Q: The target is a helix-turn-helix transcriptional regulator from Bacillota: MEHHETLGMIVKKSRQNKKLRQIEVSKSASISRNYLSDIENDRYTPSLKTFIRLASVLELDLNLLIKMTEIQVNKREEDSKCTIS

The starting design is a 78-residue minibinder: MFEEFLALLLRLLEKNGEGSPDTARRAARIVRALYDDDVPKSRRLLAGVSPRVRTIINRAQIKFTYLLFEQARREAAQ

Co-folded model of the target and the binder:
């Protein structure tokens, strides 16, 4: 679970590491707290505009996030084996 | 700018074995909605794709955002 982090988990961890409440971050990003909650809990994918704002407010390391969300071709072969997965 | 976002998405879909024409068409409509900030449309369309394709879309968005920030840094340094 923690090895394969979702976008929402990363946003939540970044907010918590800065010791910010959802209401503080949502205000700074000009979105509702409910929208932020949906993003953090993986109920929704943010729009490009929203993601850009969150990345700025939370100072996300986007290069690191690319690596943490990496999808490997080799994993697809294991995942597509009907007898195992 | 949308064309660059779409190109990234299509490349990632192909690399990850999700490059079928149907999946590409559905994913393209999703990134258009995300680009246009059409939240109701993107929410509706995302419900119709697999978690794996959703992850690829998220990754495309992260990568595109990184490239936008890098371009802005280069232009500010001119």

Where do they meet?

A: Binder helix 4 lies along target Leu48, Phe51, Ile52, Leu62 and Ile66, while helices 2 and 3 meet the target loop around Tyr44, Thr45 and Ser47. Every structure and effect described here is computed, not measured.

Q: The start is our baseline. N16H changes binder Asn16 in helix 1, which grazes target Ile71 and Gln72. F64P changes Phe64 in helix 4, which rests on target Leu48. Would the pair likely compromise the binder's hold?

A: Yes, severely, by prediction. No reliable pose emerges. Proline probably disrupts helix 4, though the two effects are not separated.

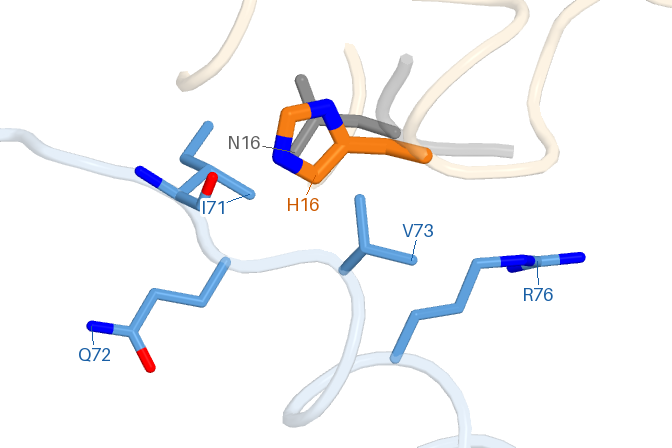
N16H laid onto the starting pose near target Ile71, Gln72 and Val73, with the old side chain gray, the new one orange and target residues blue. In every panel, a dashed line is a polar contact in that particular model; some don't hold up in repeat predictions, and the text doesn't count them.

Q: True or false: N16Y alone, at that same glancing contact, binds less tightly than the baseline.

A: False; predicted binding is roughly equal. Tyr16 meets target Val73, and binder Thr55 and Ile56 shift there from target Ile71, apparently an even trade.

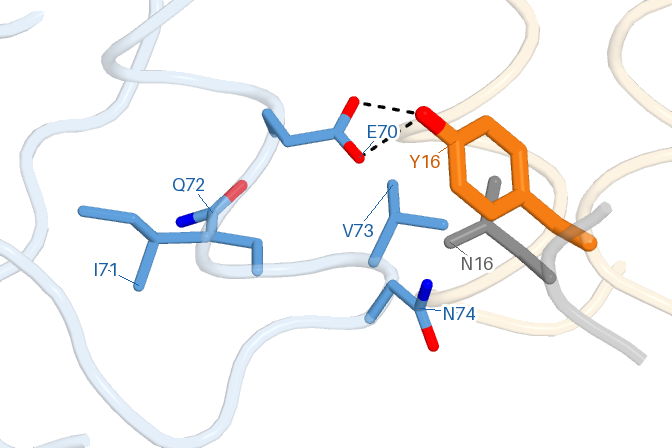
N16Y near target Ile71, Gln72 and Val73.

Q: Binder Lys15 in helix 1 brushes target Val73, while Asn58 in helix 4 touches target Leu7 and hydrogen-bonds to Thr45. Is binding gained or reduced with K15R and N58Q?

A: Neither, as modelled. Arg15 only grazes target Glu70, and Gln58 keeps both partners, suggesting that either amide serves.

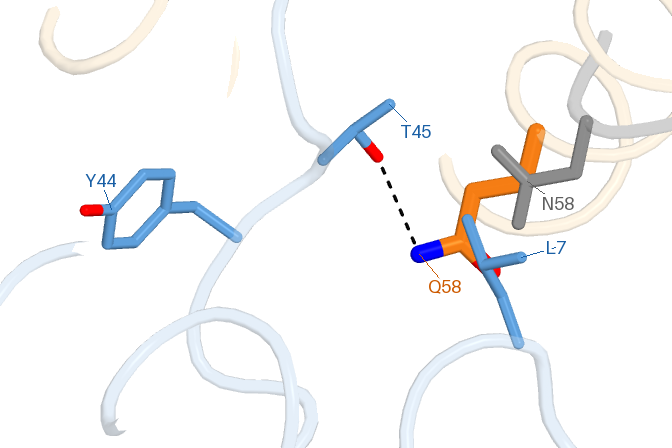
N58Q beside target Leu7, Tyr44 and Thr45.

Q: Binder Gln61 in helix 4 hydrogen-bonds to the target backbone at Pro46 and Leu48, and lies against Leu48 and Phe51. Would Q61F likely loosen the hold?

A: Yes, the predicted loss is large, with no dependable pose. A rigid, bulky ring may not fit so close to the target backbone.

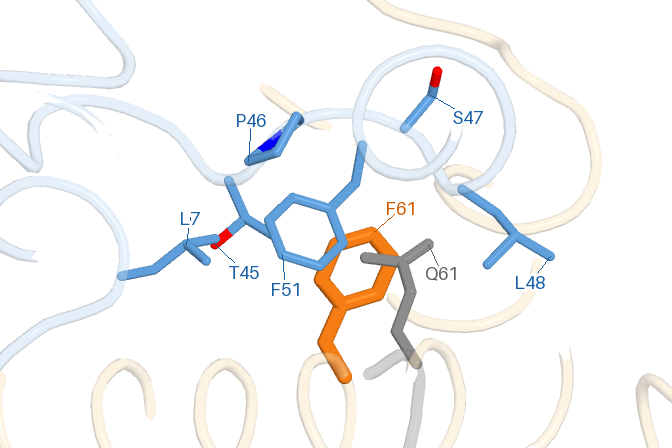
Q61F among target Pro46, Leu48 and Phe51.

Q: Binder Arg59 in helix 4 contacts target Ile66 and Glu70, hydrogen-bonding to the Ile66 backbone. True or false: the R59L design binds less tightly.

A: False; it is predicted to bind far more tightly and becomes the baseline. Leu59 sits against target Ile66, Thr69 and Glu70, while binder Arg52 and Thr55 pick up target Val73. A compact nonpolar side chain probably seats better on this helix than a long, charged one.

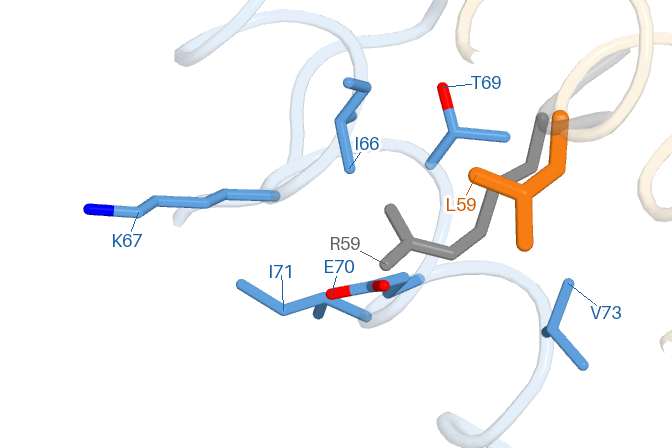
R59L against target Ile66, Thr69 and Glu70.

Q: In helix 4, binder Arg52 bonds to the target's Val73 backbone and touches Arg76, while binder Phe69 covers target Ile52, Ala55 and Leu62. Is binding gained or reduced with R52Y and F69V?

A: Neither, in the prediction. Tyr52 keeps the backbone bond and leans on target Val73 and Arg76; Val69 scarcely reaches target Leu62. Both substitutions may matter little, or they may cancel.

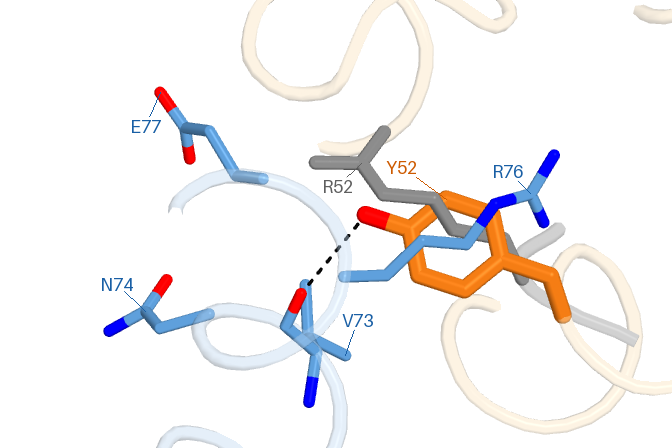
R52Y near target Val73 and Arg76.

Q: Binder Arg43 in helix 3 touches target Tyr35 and Tyr44 and forms a salt bridge with Asp38. Binder Phe64 still rests on target Leu48. Would R43Q with F64Y likely compromise the hold?

A: Unlikely; it is expected to tighten, and both join the baseline. Gln43 keeps target Tyr44 and hydrogen-bonds to the Thr45 backbone, while Tyr64 stays on target Leu48. Neither substitution can be credited alone.

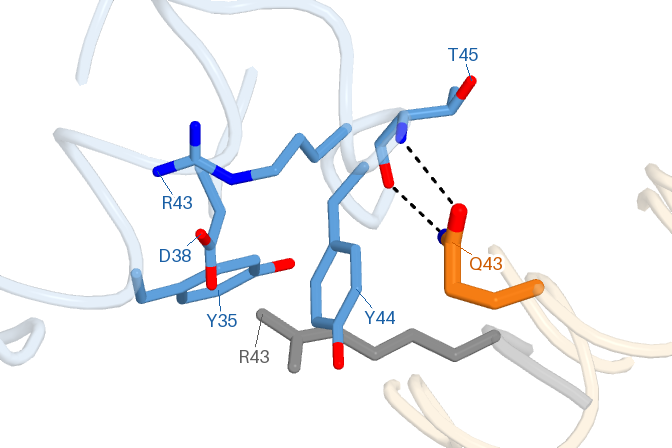
R43Q near target Tyr35, Asp38, Tyr44 and Thr45.

Q: Binder Asp37, in a loop, hydrogen-bonds to target Ser47, and Val39 in helix 3 touches target Tyr35 and Tyr44. True or false: D37L with V39E weakens binding.

A: True, and the computed drop is large. Leu37 loses the hydrogen bond, while Glu39 puts a charge against both target tyrosines. Either could be costly.

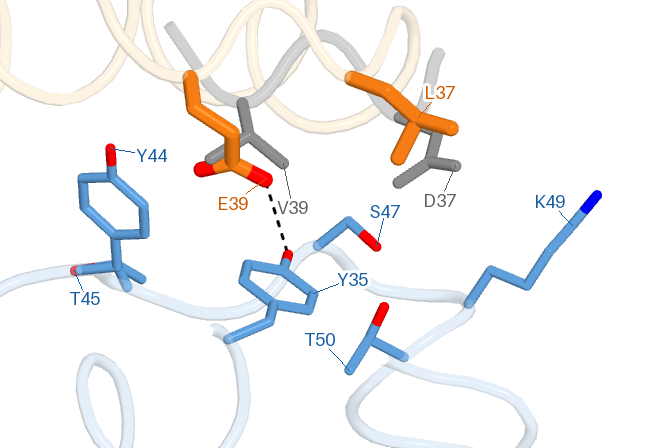
D37L and V39E near target Tyr35, Tyr44 and Ser47.

Q: Binder Phe5 in helix 1 touches target Leu48, and Thr65 in helix 4 faces target Phe51, Ile52 and Leu62. Is binding gained or reduced with F5L and T65E?

A: Greatly reduced, by prediction, leaving no trustworthy pose. Burying glutamate in that hydrophobic patch is the likelier cause, although F5L may contribute.

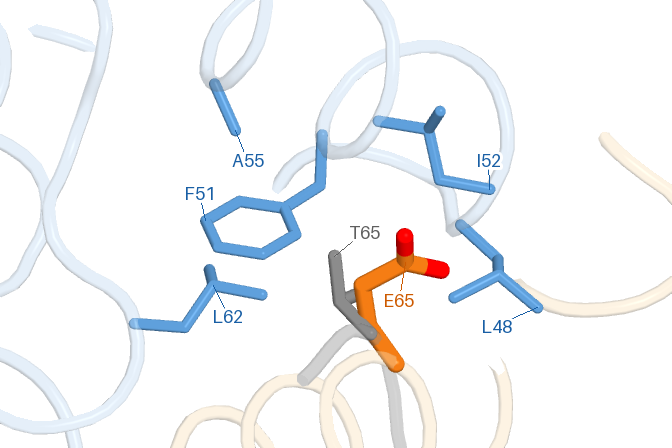
T65E facing target Phe51, Ile52 and Leu62.

Q: In helix 4, binder Pro51 touches target Arg76, and binder Tyr66 lies across target Leu62, Asn63 and Ile66. Would P51T with Y66H likely compromise the hold?

A: Unlikely; the modelled hold stays about the same. Both new residues keep those partners, which may explain why. His66 adds a hydrogen bond to target Asn63, with no evident net benefit.

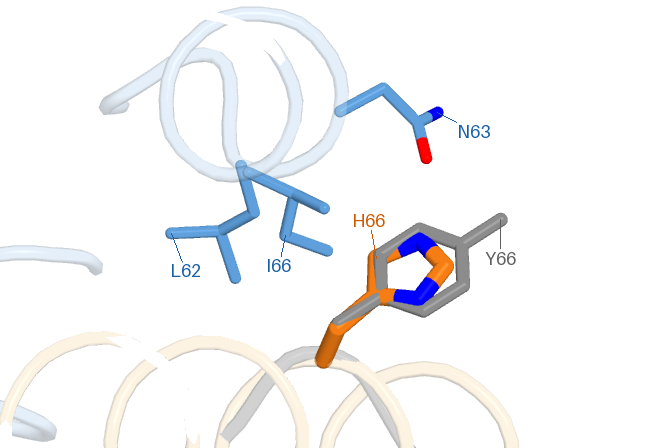
Y66H near target Leu62, Asn63 and Ile66.

Q: Binder Asn16 now rests on target Val73, and binder Thr65 still faces the hydrophobic patch. True or false: N16Y with T65V binds less tightly than the baseline.

A: False; predicted binding is about equal. Tyr16 keeps target Val73, and Val65 contacts target Phe51 and Ile52. Valine resembles threonine in shape, so the hydroxyl seems dispensable.

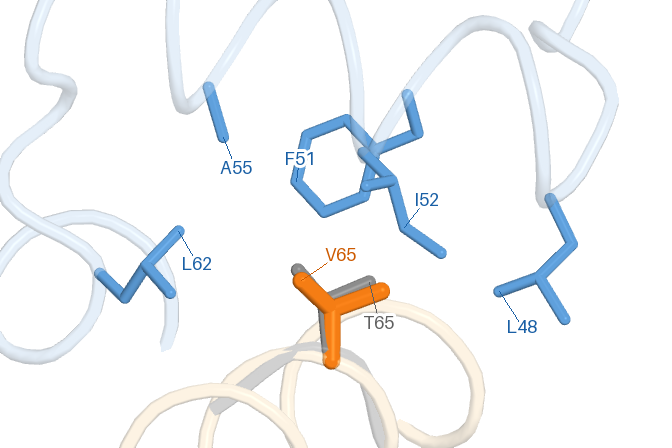
T65V facing target Phe51, Ile52 and Leu62.

Q: Is binding gained or reduced with N16F alone, at that contact with target Val73?

A: Neither, as computed. Phe16 rests on the same valine, so a ring appears to add little at this edge.

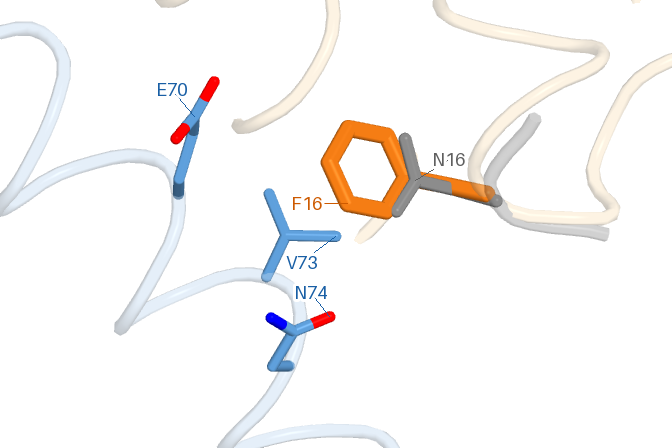
N16F near target Glu70, Val73 and Asn74.

Q: Binder Leu46 in helix 3 touches target Thr45, and binder Tyr66 still spans target Leu62, Asn63 and Ile66. Would L46E with Y66K likely loosen the hold?

A: Unlikely; it is predicted to tighten, and both enter the baseline. Glu46 hydrogen-bonds to the side chain and backbone of target Thr45, while binder Gln43 gives up its bond there. Lys66 keeps target Leu62 and bonds to Asn63, and binder Arg54 gains bonds to target Thr45 and the Asp42 backbone. The richer polar network on the target loop may explain the gain, though neither substitution is isolated.

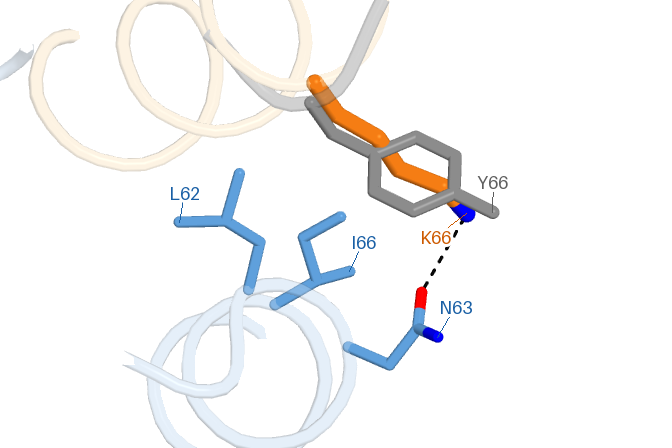
Y66K near target Leu62, Asn63 and Ile66.

Q: Binder Asp37 bonds to target Ser47 and touches Lys49. Binder Lys63 in helix 4 contacts target Ile66 and forms a salt bridge with Glu70. True or false: D37K with K63T weakens binding.

A: True, by a wide predicted margin. Lys37 loses the hydrogen bond and brings a like charge beside target Lys49. Thr63 loses the salt bridge and only skims target Ile66. Both plausibly hurt.

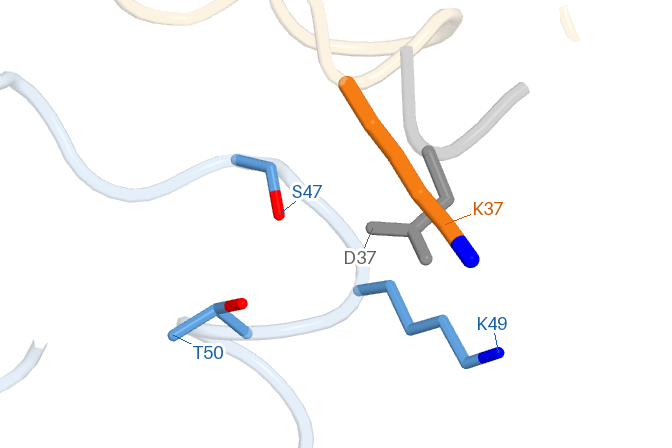
D37K near target Ser47, Lys49 and Thr50.

Q: Binder Phe69 still covers target Ile52, Ala55 and Leu62. Is binding gained or reduced with F69L?

A: Neither; it is essentially unchanged in the prediction. Leu69 just brushes target Leu62, as valine does, suggesting that the ring's contacts contribute little.

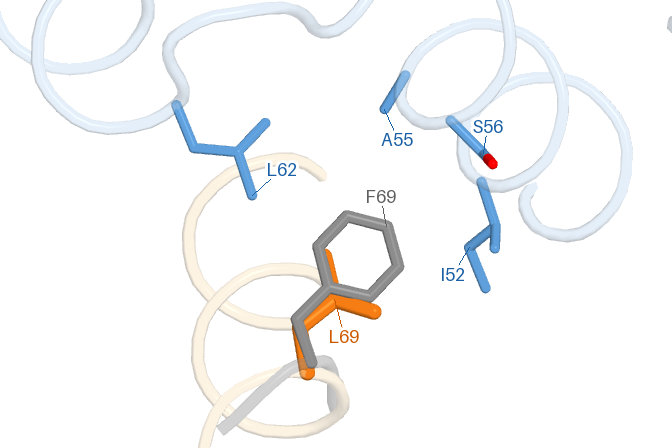
F69L near target Ile52, Ala55 and Leu62.

Q: Binder Gln43 touches target Tyr44, and binder Gln61 still bonds to the target backbone at Pro46 and Leu48. Would Q43R with Q61M likely compromise the hold?

A: Unlikely; the expected hold is much the same, so the baseline stands. Arg43 regains target Tyr35 and the Asp38 salt bridge. Met61 loses the backbone bonds but nestles against target Thr45, Pro46, Leu48 and Phe51. Flexible methionine may fit where phenylalanine cannot, though the two substitutions could offset each other.

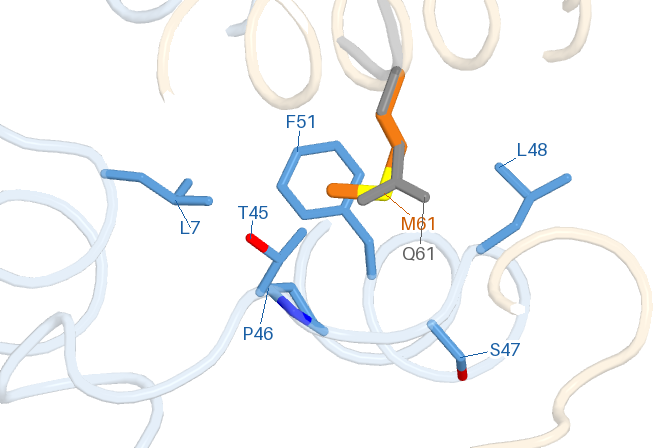
Q61M among target Thr45, Pro46, Leu48 and Phe51.

Q: Which design ranks highest overall?

A: The one carrying R43Q, L46E, R59L, F64Y and Y66K, predicted to bind far more tightly than the start: MFEEFLALLLRLLEKNGEGSPDTARRAARIVRALYDDDVPKSQRLEAGVSPRVRTIINLAQIKYTKLLFEQARREAAQ

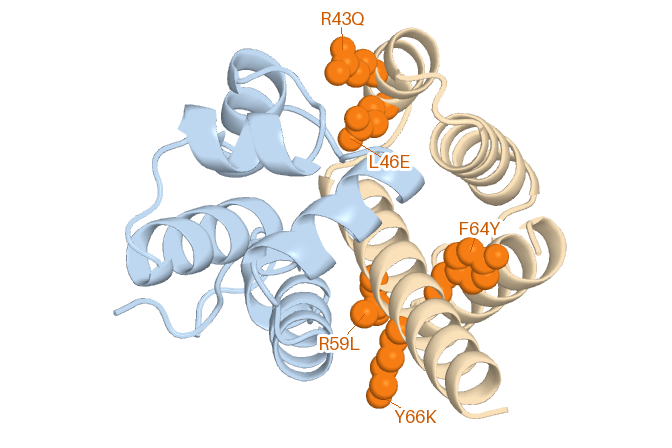
The final complex, with the target pale blue, the binder pale orange and side chains that differ from the start as orange spheres.

Q: What does this target want from a binder?

A: The predictions favor a largely uncharged core along binder helix 4. Leucine at 59, against target Ile66 and Thr69, is the clearest single gain. Position 61 suits a flexible glutamine or methionine, 65 a small threonine or valine, and 64 an aromatic ring on target Leu48. Binder Leu34 and Ile62 also sit in the interface, but are never varied.

Around that core, the favored design makes polar contacts: binder Asp37 with target Ser47, binder Glu46 and Arg54 with target Thr45, binder Lys63 with target Glu70, and binder Lys66 with target Asn63. Support for these comes only from paired substitutions. Binder positions 16 and 69 appear tolerant.

The predictions argue against a bulky ring at binder position 61 and, less certainly, against proline within helix 4, glutamate at 39 or 65, leucine or lysine at 37, and losing the salt bridge at 63.